Engineer: The target is the bacterial ribonuclease VapC: MIVADTSVAVAGFARWHEWHAAARVALREGARLVAHSALETYSVLTRLPPPNRVSGVAVRDYLERSFSDSYLTLRPRDQRLLVPRLVELEVAGGAVYDALIALTAASAGASLLTCDRRARETYQRCGVDAHLLGR

The starting antibody Fv, numbered sequentially along each chain, is: VH: QVQLQESGPGLVAPSQSLSITCTVSGFTSIFDSVNWVRQPPGKGLEWLGMILNGGRTHYNSALKSRLSISKDNSKSQVFLKMNSLHTDDTARYYCARGLAGLIDYWGQGTTLTVSS VL: DIVLTQSPASLSASVGETVTITCRASGNIGKYLAWYQQKQGKSPQLLVYYASSLADGVPSRFSGSGSGTQYSLKINSLQPDDFGSYYCQHYYGAPYTFGGGTKLEIK

Modelled complex:
């Protein structure tokens, strides 16, 4: 199982993105999405400056077409353990959302696909098997 | 059910290295950790370190330069390695399951004697 | 590193008595404190976590309390099975540390 992070989901929508073609291949091959990444993808695309700003309806339709399976989530018991684990991982601030995505993918036994080099340190701390798109 | 079992060499000479294996079963969450704790004869408990499911480690500050904790997920095994042994390292060594930092299940322990 | 200081180091008491063991932390540990019982020749067993929550199967005559830097374990109506060693341990953040232990002996 392969999970796309927010950067890959955004790239899969944005035709102008340098990784668009590679992201489209990953999505067509059945990459899954963590629930938080769906929310982040919506936020990112609807906040783009004109002329690239995307309507909420267009993002909803994209997510439904591209990710027909249910989104991945932590079990409620494991969700309770997330913050204690973040303390153990020494992950704080904005990086906590990358850690949530990574730990959710790892809990499902999945590899994680990203175009975001900045997130790789957090993914490595979490111990998820993460790969850069296009390499 | 959670189970942990230690196995080690029993007797080791000073200045040599220690390797102890913890075989684990019944861990159902990626939020589990394995902790190492030792107890010298007639003395108290000393936390040595831990390894998180994803492989990140933490160590006792005083022993950090001599310790290494690693794991082999395919064998359900966690390893404690300690270099430059002293006679003061003679102790019973335990592995124990942690969850959110709390240690809740302990192995039986294995005794290490460091003697010439 | 946070240092835990247990008092007393040893204690003699009779069956039926009530005893209190204390654990003082060198810094605030936010109730992330556990208590363990160790009977001679056995592995430690969890009694109390989060300062005051009893582990499964622990008799209600055990109680934990405290916050910040001051914690205690109280054992009401001591039974023969309660004699042994007791350790506090913090899990506020790594590295973790144990207290020095309290040996509870039959008078």
């Amino acid at each position: 199982m392969i999970v796309a992070d927010t950067s890959v989901a955004v790239a899969g929508f944005a035709r102008w993105h340098e990784w668009h073609a590679a992201a489209r291949v990953a999505l067509r091959e059945g990459a899954r999405l963590v629930a938080h990444s769906a929310l982040e993808t919506y936020s990112v695309l609807t906040r783009l400056p004109p002329p690239n700003r995307v309507s909420g309806v267009a993002v909803r339709d994209y997510l439904e077409r591209s990710f027909s399976d249910s989104y991945l989530t932590l079990r409620p018991r494991d969700q309770r353990l997330l913050v204690p684990r973040l303390v153990e991982l020494e992950v704080a601030g904005g990086a906590v959302y990358d850690a949530l995505i990574a730990l959710t993918a790892a809990s499902a036994g999945a590899s994680l696909l990203t175009c975001d080099r900045r997130a790789r340190e957090t993914y490595q701390r979490c111990g998820v098997d993460a790969h850069l798109l296009g390499r | 059910q959670v189970q942990l079992q230690e196995s080690g060499p029993g007797l080791v000479a000073p200045s040599q290295s220690l390797s102890i294996t913890c075989t684990v079963s019944g861990f159902t969450s990626i939020f589990d950790s394995v902790n190492w704790v030792r107890q010298p004869p007639g003395k108290g408990l000393e936390w040595l370190g831990m390894i998180l499911n994803g492989g990140r480690t933490h160590y006792n500050s005083a022993l950090k330069s001599r310790l290494s904790i690693s794991k082999d997920n395919s064998k359900s095994q966690v390893f404690l390695k300690m270099n430059s042994l002293h006679t003061d390292d003679t102790a019973r060594y335990y592995c124990a399951r942690g969850l959110a930092g709390l240690i809740d299940y302990w192995g039986q322990g294995t005794t290490l004697t460091v003697s010439s | 590193d946070i240092v835990l200081t247990q008092s007393p180091a040893s204690l003699s008491a009779s069956v039926g008595e009530t005893v209190t063991i204390t654990c003082r932390a060198s810094g605030n540990i936010g109730k992330y404190l556990a208590w363990y019982q160790q009977k001679q020749g056995k592995s430690p067993q969890l009694l109390v976590y989060y300062a005051s929550s009893l582990a499964d199967g622990v008799p209600s005559r055990f109680s934990g309390s405290g916050s910040g830097t001051q914690y205690s374990l109280k054992i009401n109506s001591l039974q023969p099975d309660d004699f042994g060693s007791y350790y506090c341990q913090h899990y506020y953040g790594a590295p973790y540390t144990f207290g020095g232990g309290t040996k509870l002996e039959i008078k």

Analyst: All structures and binding effects here are predicted, and none has been measured.

Engineer: What happens in the first trial, with heavy T28S and L52K?

Analyst: The pair is predicted to be strongly deleterious, leaving no reliable pose. In the starting design, the heavy T28 backbone hydrogen-bonds to target R75, and heavy L52 lies against target R85, E88 and L89. Lysine may bring a poorly accommodated charge into that spot, though its effect can't be separated from the serine's.

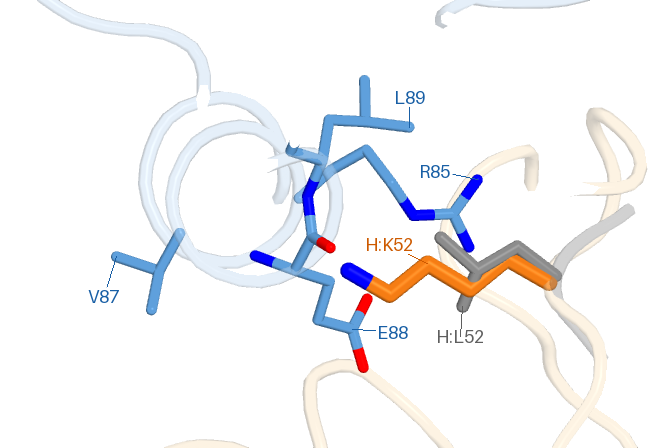
Heavy L52K, overlaid on the earlier pose near target R85, V87, E88 and L89, with the old side chain gray, the new one orange and target residues blue. Throughout, dashed lines are the polar contacts of just the one model drawn; some don't hold up in repeat predictions, and the text doesn't count them.

Engineer: What about heavy R56L with L99E?

Analyst: That is a predicted gain, and it becomes the current lead. Heavy R56 forms a salt bridge with target E90 but sits near the like-charged target R125. Leucine gives up the bridge and rests against R125 without repulsion. In CDR-H3, heavy E99 keeps the contact with target L81 and adds a salt bridge to target R77. Either improvement in charge matching could explain the gain.

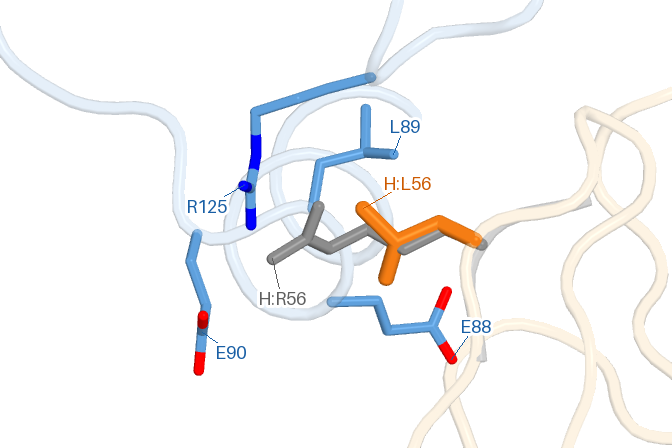
Heavy R56L beside target E88, L89, E90 and R125.

Engineer: How does that lead respond to heavy G54S, H58K, E99A and G101S?

Analyst: It suffers a large predicted loss. Heavy S54 hydrogen-bonds to the target R125 backbone, heavy K58 pairs with target E90, and heavy S101 adds a hydrogen bond to target E88. However, heavy A99 loses target R77 and L81, while the hydrogen bonds from heavy H58 and light Y96 to E88, and from heavy D32 to target R85, disappear. The new contacts apparently don't compensate.

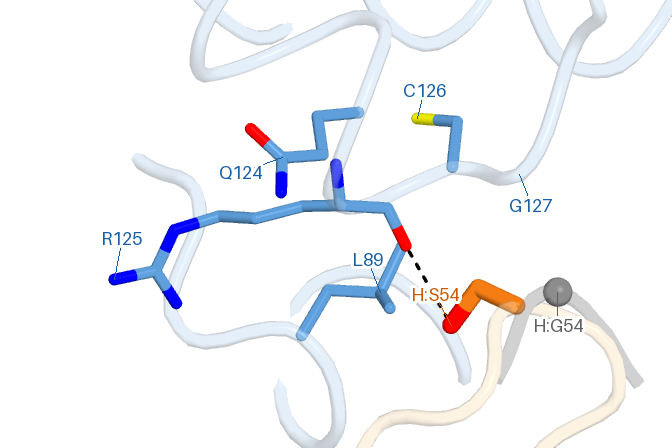
Heavy G54S beside target L89, Q124, R125, C126 and G127.

Engineer: And heavy S29Y together with G54A?

Analyst: This variant underperforms badly in silico and has no dependable pose. Heavy S29 normally hydrogen-bonds to target D78, which a much longer tyrosine may be unable to do. Heavy G54 only grazes target C126 and G127, but glycine can allow loop shapes that alanine resists.

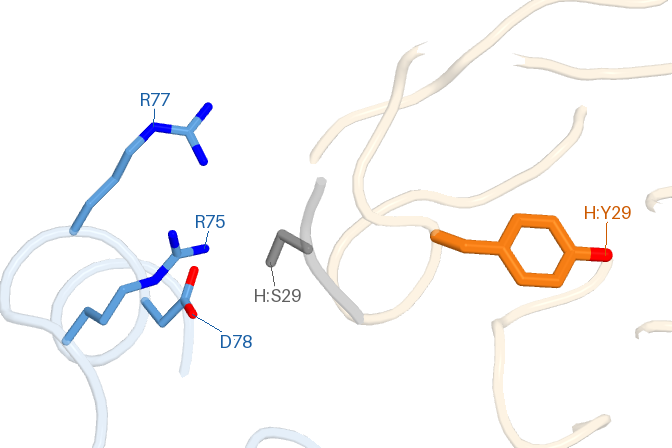
Heavy S29Y, overlaid on the earlier pose near target R75, R77 and D78.

Engineer: Suppose the replacements are heavy F31M and L56I?

Analyst: They are predicted to be very damaging. Heavy F31 fits among target L74, D78, L81, R85 and L103. Methionine picks up target L82 but loses L74 and L103, and neighboring heavy I30 also loses L103. Heavy I56 retains target R125 and adds L89. This suggests that a flexible chain covers the leucine patch less well than a broad ring.

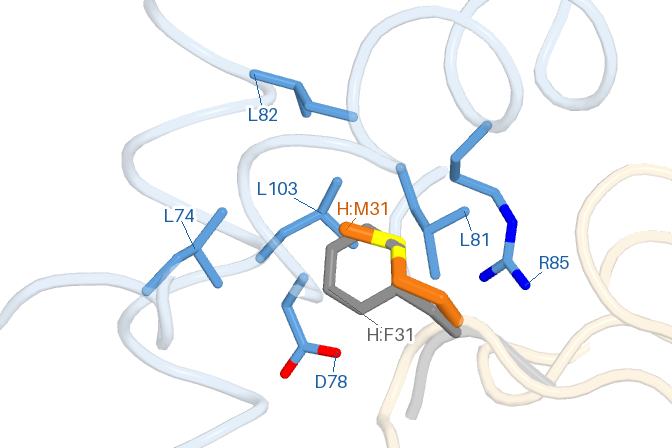
Heavy F31M among target L74, D78, L81, L82, R85 and L103.

Engineer: What comes of heavy L52P and L56F in CDR-H2?

Analyst: A large predicted loss, with the binding pose left uncertain. In the lead, these leucines meet target R85, E88, L89 and R125. Proline shortens the side chain and constrains the backbone, so it may distort the loop, although the bulkier phenylalanine could contribute.

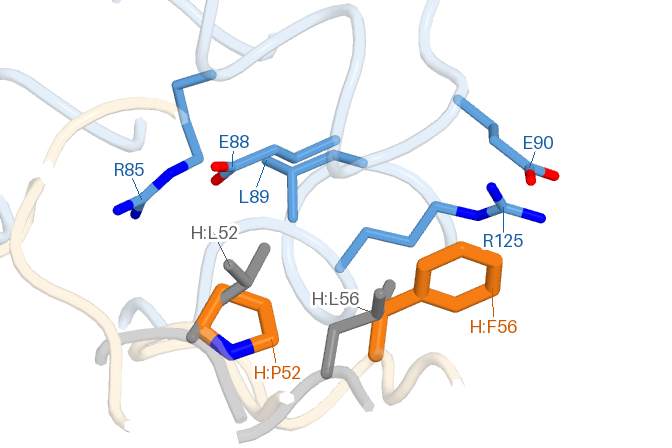
Heavy L52P and L56F near target R85, E88, L89, E90 and R125.

Engineer: How about heavy N53L with light Y96I?

Analyst: The combination is predicted to be severely deleterious, and no convincing complex emerges. Heavy N53 only brushes target R85, whereas light Y96 hydrogen-bonds to target E88. Isoleucine has no hydroxyl to offer that carboxylate, making it a plausible cause.

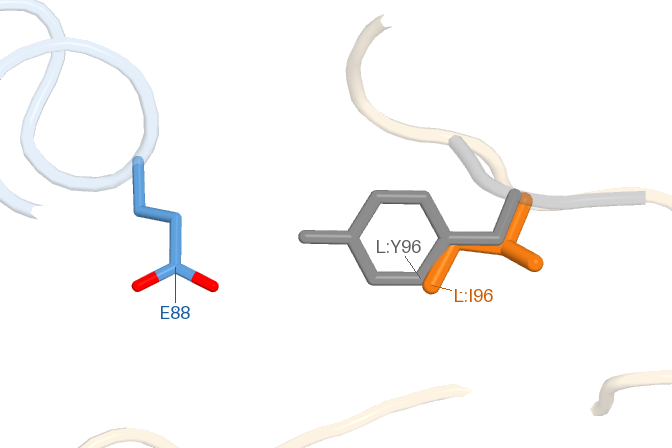
Light Y96I beside target E88.

Engineer: What do heavy I30V and F31D do in CDR-H1?

Analyst: They underperform by a wide margin in silico, without a trustworthy pose. Heavy I30 nestles against target L103, A106 and S107, and both original residues hydrogen-bond to target R85 through their backbones. Valine trims the hydrophobic surface, while aspartate would put a negative charge among leucines and near target D78.

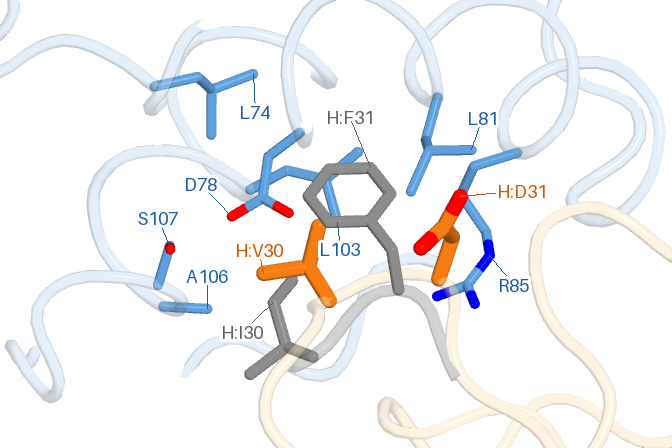
Heavy I30V and F31D, overlaid on the earlier pose near target L74, D78, L81, R85, L103, A106 and S107.

Engineer: And heavy I30K paired with light Y96E?

Analyst: That is predicted to be highly damaging, and the placement becomes unreliable. Lysine would bring charge to the largely nonpolar site around target L103 and A106. Glutamate would replace tyrosine's hydrogen bond to target E88 with a like charge. Either mismatch could be enough.

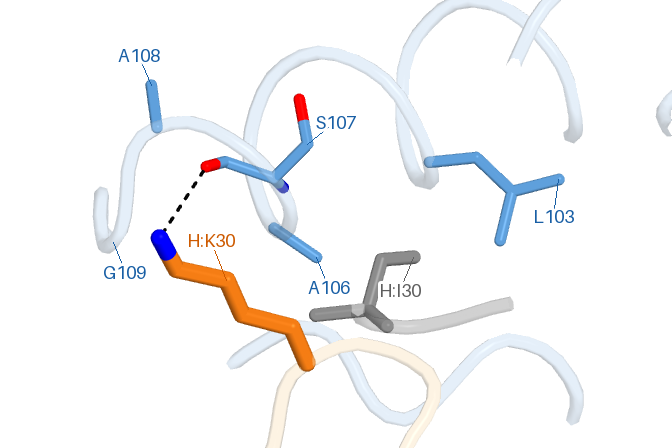
Heavy I30K near target L103, A106, S107, A108 and G109.

Engineer: The next trial combines heavy S29D, F31Q, D32L and G101K. How does it fare?

Analyst: It shows a steep predicted loss and no credible pose. Aspartate would face target D78, and glutamine removes the ring from the leucine patch. Heavy D32 and G101 bond through their backbones to target R85 and E88, respectively, so new side chains might disturb those bonds indirectly. No single replacement can be blamed.

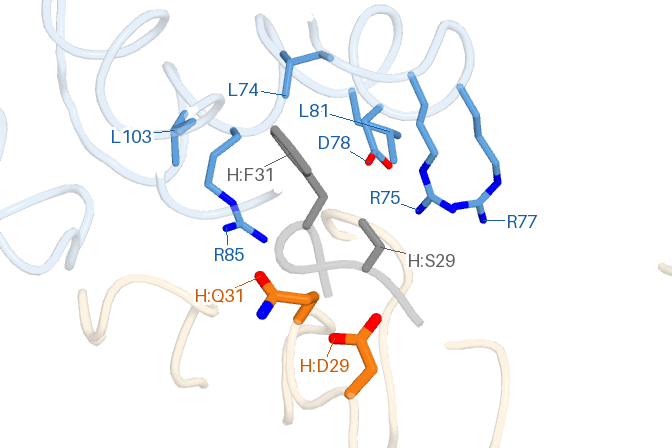
Heavy F31Q and S29D, overlaid on the earlier pose near target L74, R75, R77, D78, L81, R85 and L103.

Engineer: What about heavy S29T, S33F and L52D, plus light Y96D?

Analyst: The set is predicted to be strongly deleterious, with no clear binding arrangement. Both aspartates would put negative charge near target E88, in place of leucine's packing and tyrosine's hydrogen bond. Phenylalanine adds bulk where heavy S33 just reaches target R85. Threonine keeps a hydroxyl for target D78, but its own effect is hidden.

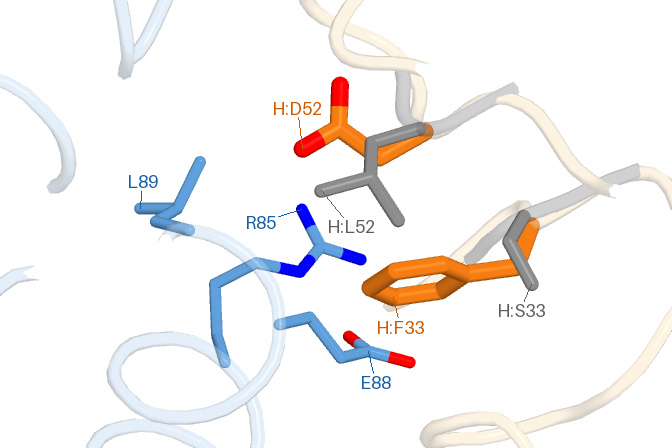
Heavy L52D and S33F, overlaid on the earlier pose near target R85, E88 and L89.

Engineer: How do heavy I30N and D32Y compare with the lead?

Analyst: They underperform sharply in silico, and the pose is unresolved. Polar asparagine is probably a poor match for target L103 and A106. Tyrosine adds a large ring to the stretch of backbone that holds target R85, and might shift it.

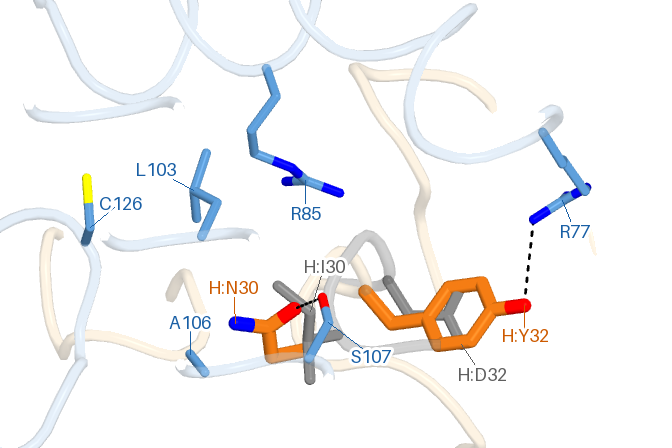
Heavy I30N and D32Y near target R77, R85, L103, A106, S107 and C126.

Engineer: And heavy S29Q with H58S?

Analyst: Those bring a large predicted loss, with no secure pose. Heavy H58 hydrogen-bonds to the target E88 backbone and lies against target E90, and serine may be too short for either. Glutamine may be too long to reproduce the bond from heavy S29 to target D78.

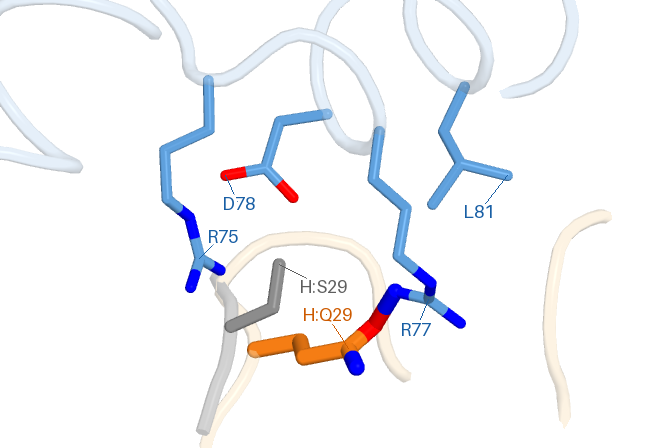
Heavy S29Q beside target R75, R77, D78 and L81.

Engineer: What happens with heavy D32E and light A94P?

Analyst: They are predicted to be beneficial, and both enter the current lead. Light A94 has no lasting target contact, while proline packs against target E88 and may stiffen CDR-L3. Heavy E32 loses the backbone hydrogen bond to target R85 and now only skims it. The contacts point toward proline as the source of the gain, but it isn't tested alone.

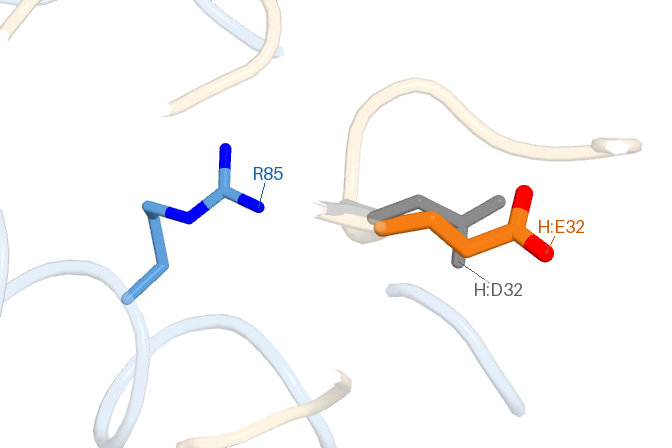
Heavy D32E beside target R85.

Engineer: On that background, what about heavy H58K and G98S with light Y92L and G93F?

Analyst: This variant outperforms the lead in silico and takes its place. Heavy K58 keeps the hydrogen bond to the target E88 backbone and forms a salt bridge with target E90, despite approaching the positive target R125. Heavy S33 gains a hydrogen bond to target R85, and light Y96 now also packs against E88, though heavy G101 loses its bond there.

Heavy S98 makes no stable target contact, and light L92 and F93 merely graze target V87, so contacts don't explain their roles. Heavy H58K also appears in the third trial's predicted loss, without the E88 backbone bond, so its value may depend on the accompanying replacements.

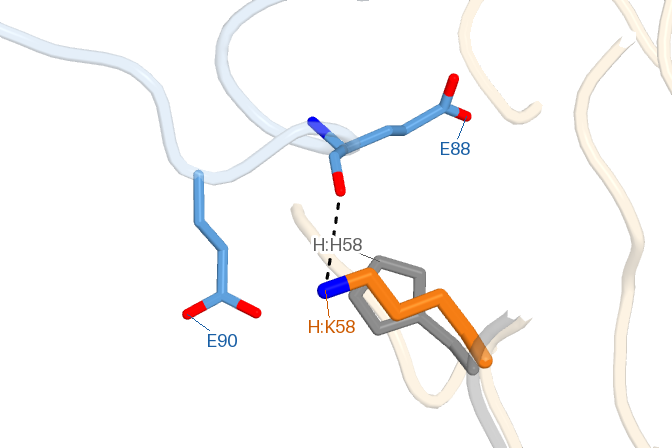
Heavy H58K beside target E88 and E90.

Engineer: What follows from heavy L52I and L56F with light F93M and P94A?

Analyst: A predicted loss, so the lead stands. Heavy F56 touches target L89 and R125 just as leucine does, and light M93 gives up only a faint contact with target V87. The clearer change is around target E88: heavy I52, light A94 and light Y96 no longer pack against it, and heavy K58 loses its hydrogen bond to that residue's backbone. A looser enclosure of E88 is a likely explanation.

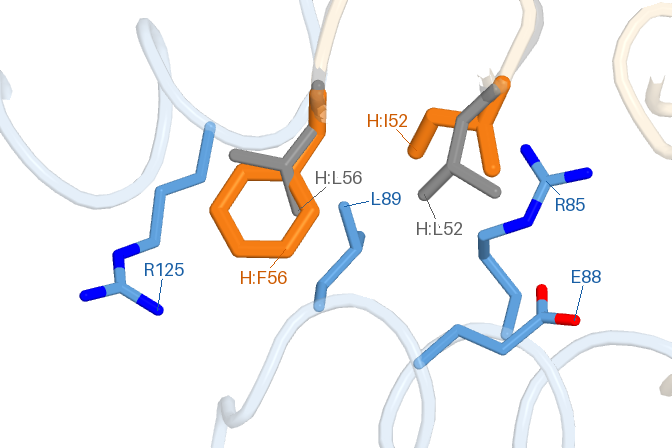
Heavy L52I and L56F near target R85, E88, L89 and R125.

Engineer: And heavy S29V with A100T?

Analyst: The pair is predicted to be very damaging and yields no reliable pose. Valine can't reproduce serine's hydrogen bond to target D78. Heavy A100 sits against target P84, where a branched threonine may be too large.

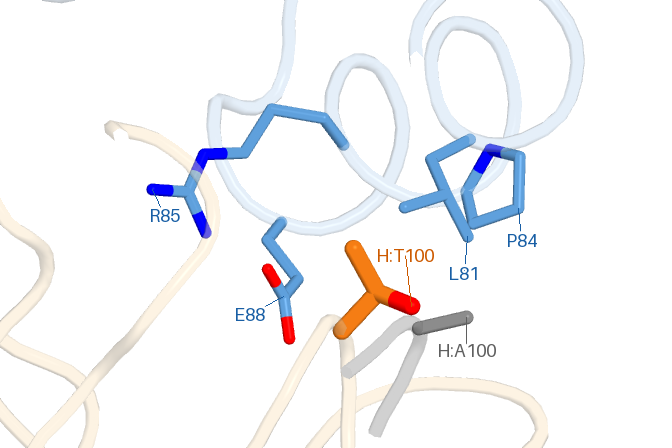
Heavy A100T near target L81, P84, R85 and E88.

Engineer: Which design comes out best overall?

Analyst: The lead from the fifteenth trial, carrying heavy D32E, R56L, H58K, G98S and L99E with light Y92L, G93F and A94P. It far outperforms the start in silico, and its interface is confidently predicted.

Its sequence is: VH: QVQLQESGPGLVAPSQSLSITCTVSGFTSIFESVNWVRQPPGKGLEWLGMILNGGLTKYNSALKSRLSISKDNSKSQVFLKMNSLHTDDTARYYCARSEAGLIDYWGQGTTLTVSS VL: DIVLTQSPASLSASVGETVTITCRASGNIGKYLAWYQQKQGKSPQLLVYYASSLADGVPSRFSGSGSGTQYSLKINSLQPDDFGSYYCQHYLFPPYTFGGGTKLEIK

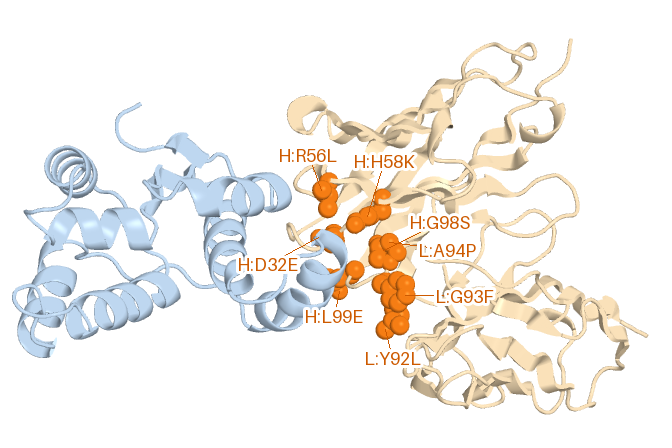
The whole final complex, with the target pale blue, the binder pale orange and side chains that differ from the start as orange spheres.

Engineer: What does this target want from a binder?

Analyst: The predictions favor hydrophobic heavy I30 and aromatic heavy F31 on the patch formed by target L74, L81, L103 and A106, with their backbones holding target R85. Small heavy S29 and S33 supply hydrogen bonds to target D78 and R85, and compact heavy A100 fits against target P84. Target E88 is best enclosed by heavy L52, light P94 and hydrogen-bonding light Y96. Nearby, the favored design pairs acidic heavy E99 with target R77, basic heavy K58 with target E90, and uncharged heavy L56 with target L89 and R125.

The predictions argue against polar or smaller side chains at heavy 30 and 31, acids facing target D78 or E88, extra bulk at heavy 29, and replacing heavy L52 or light Y96. Because every trial combines replacements, these preferences for individual positions remain inferences.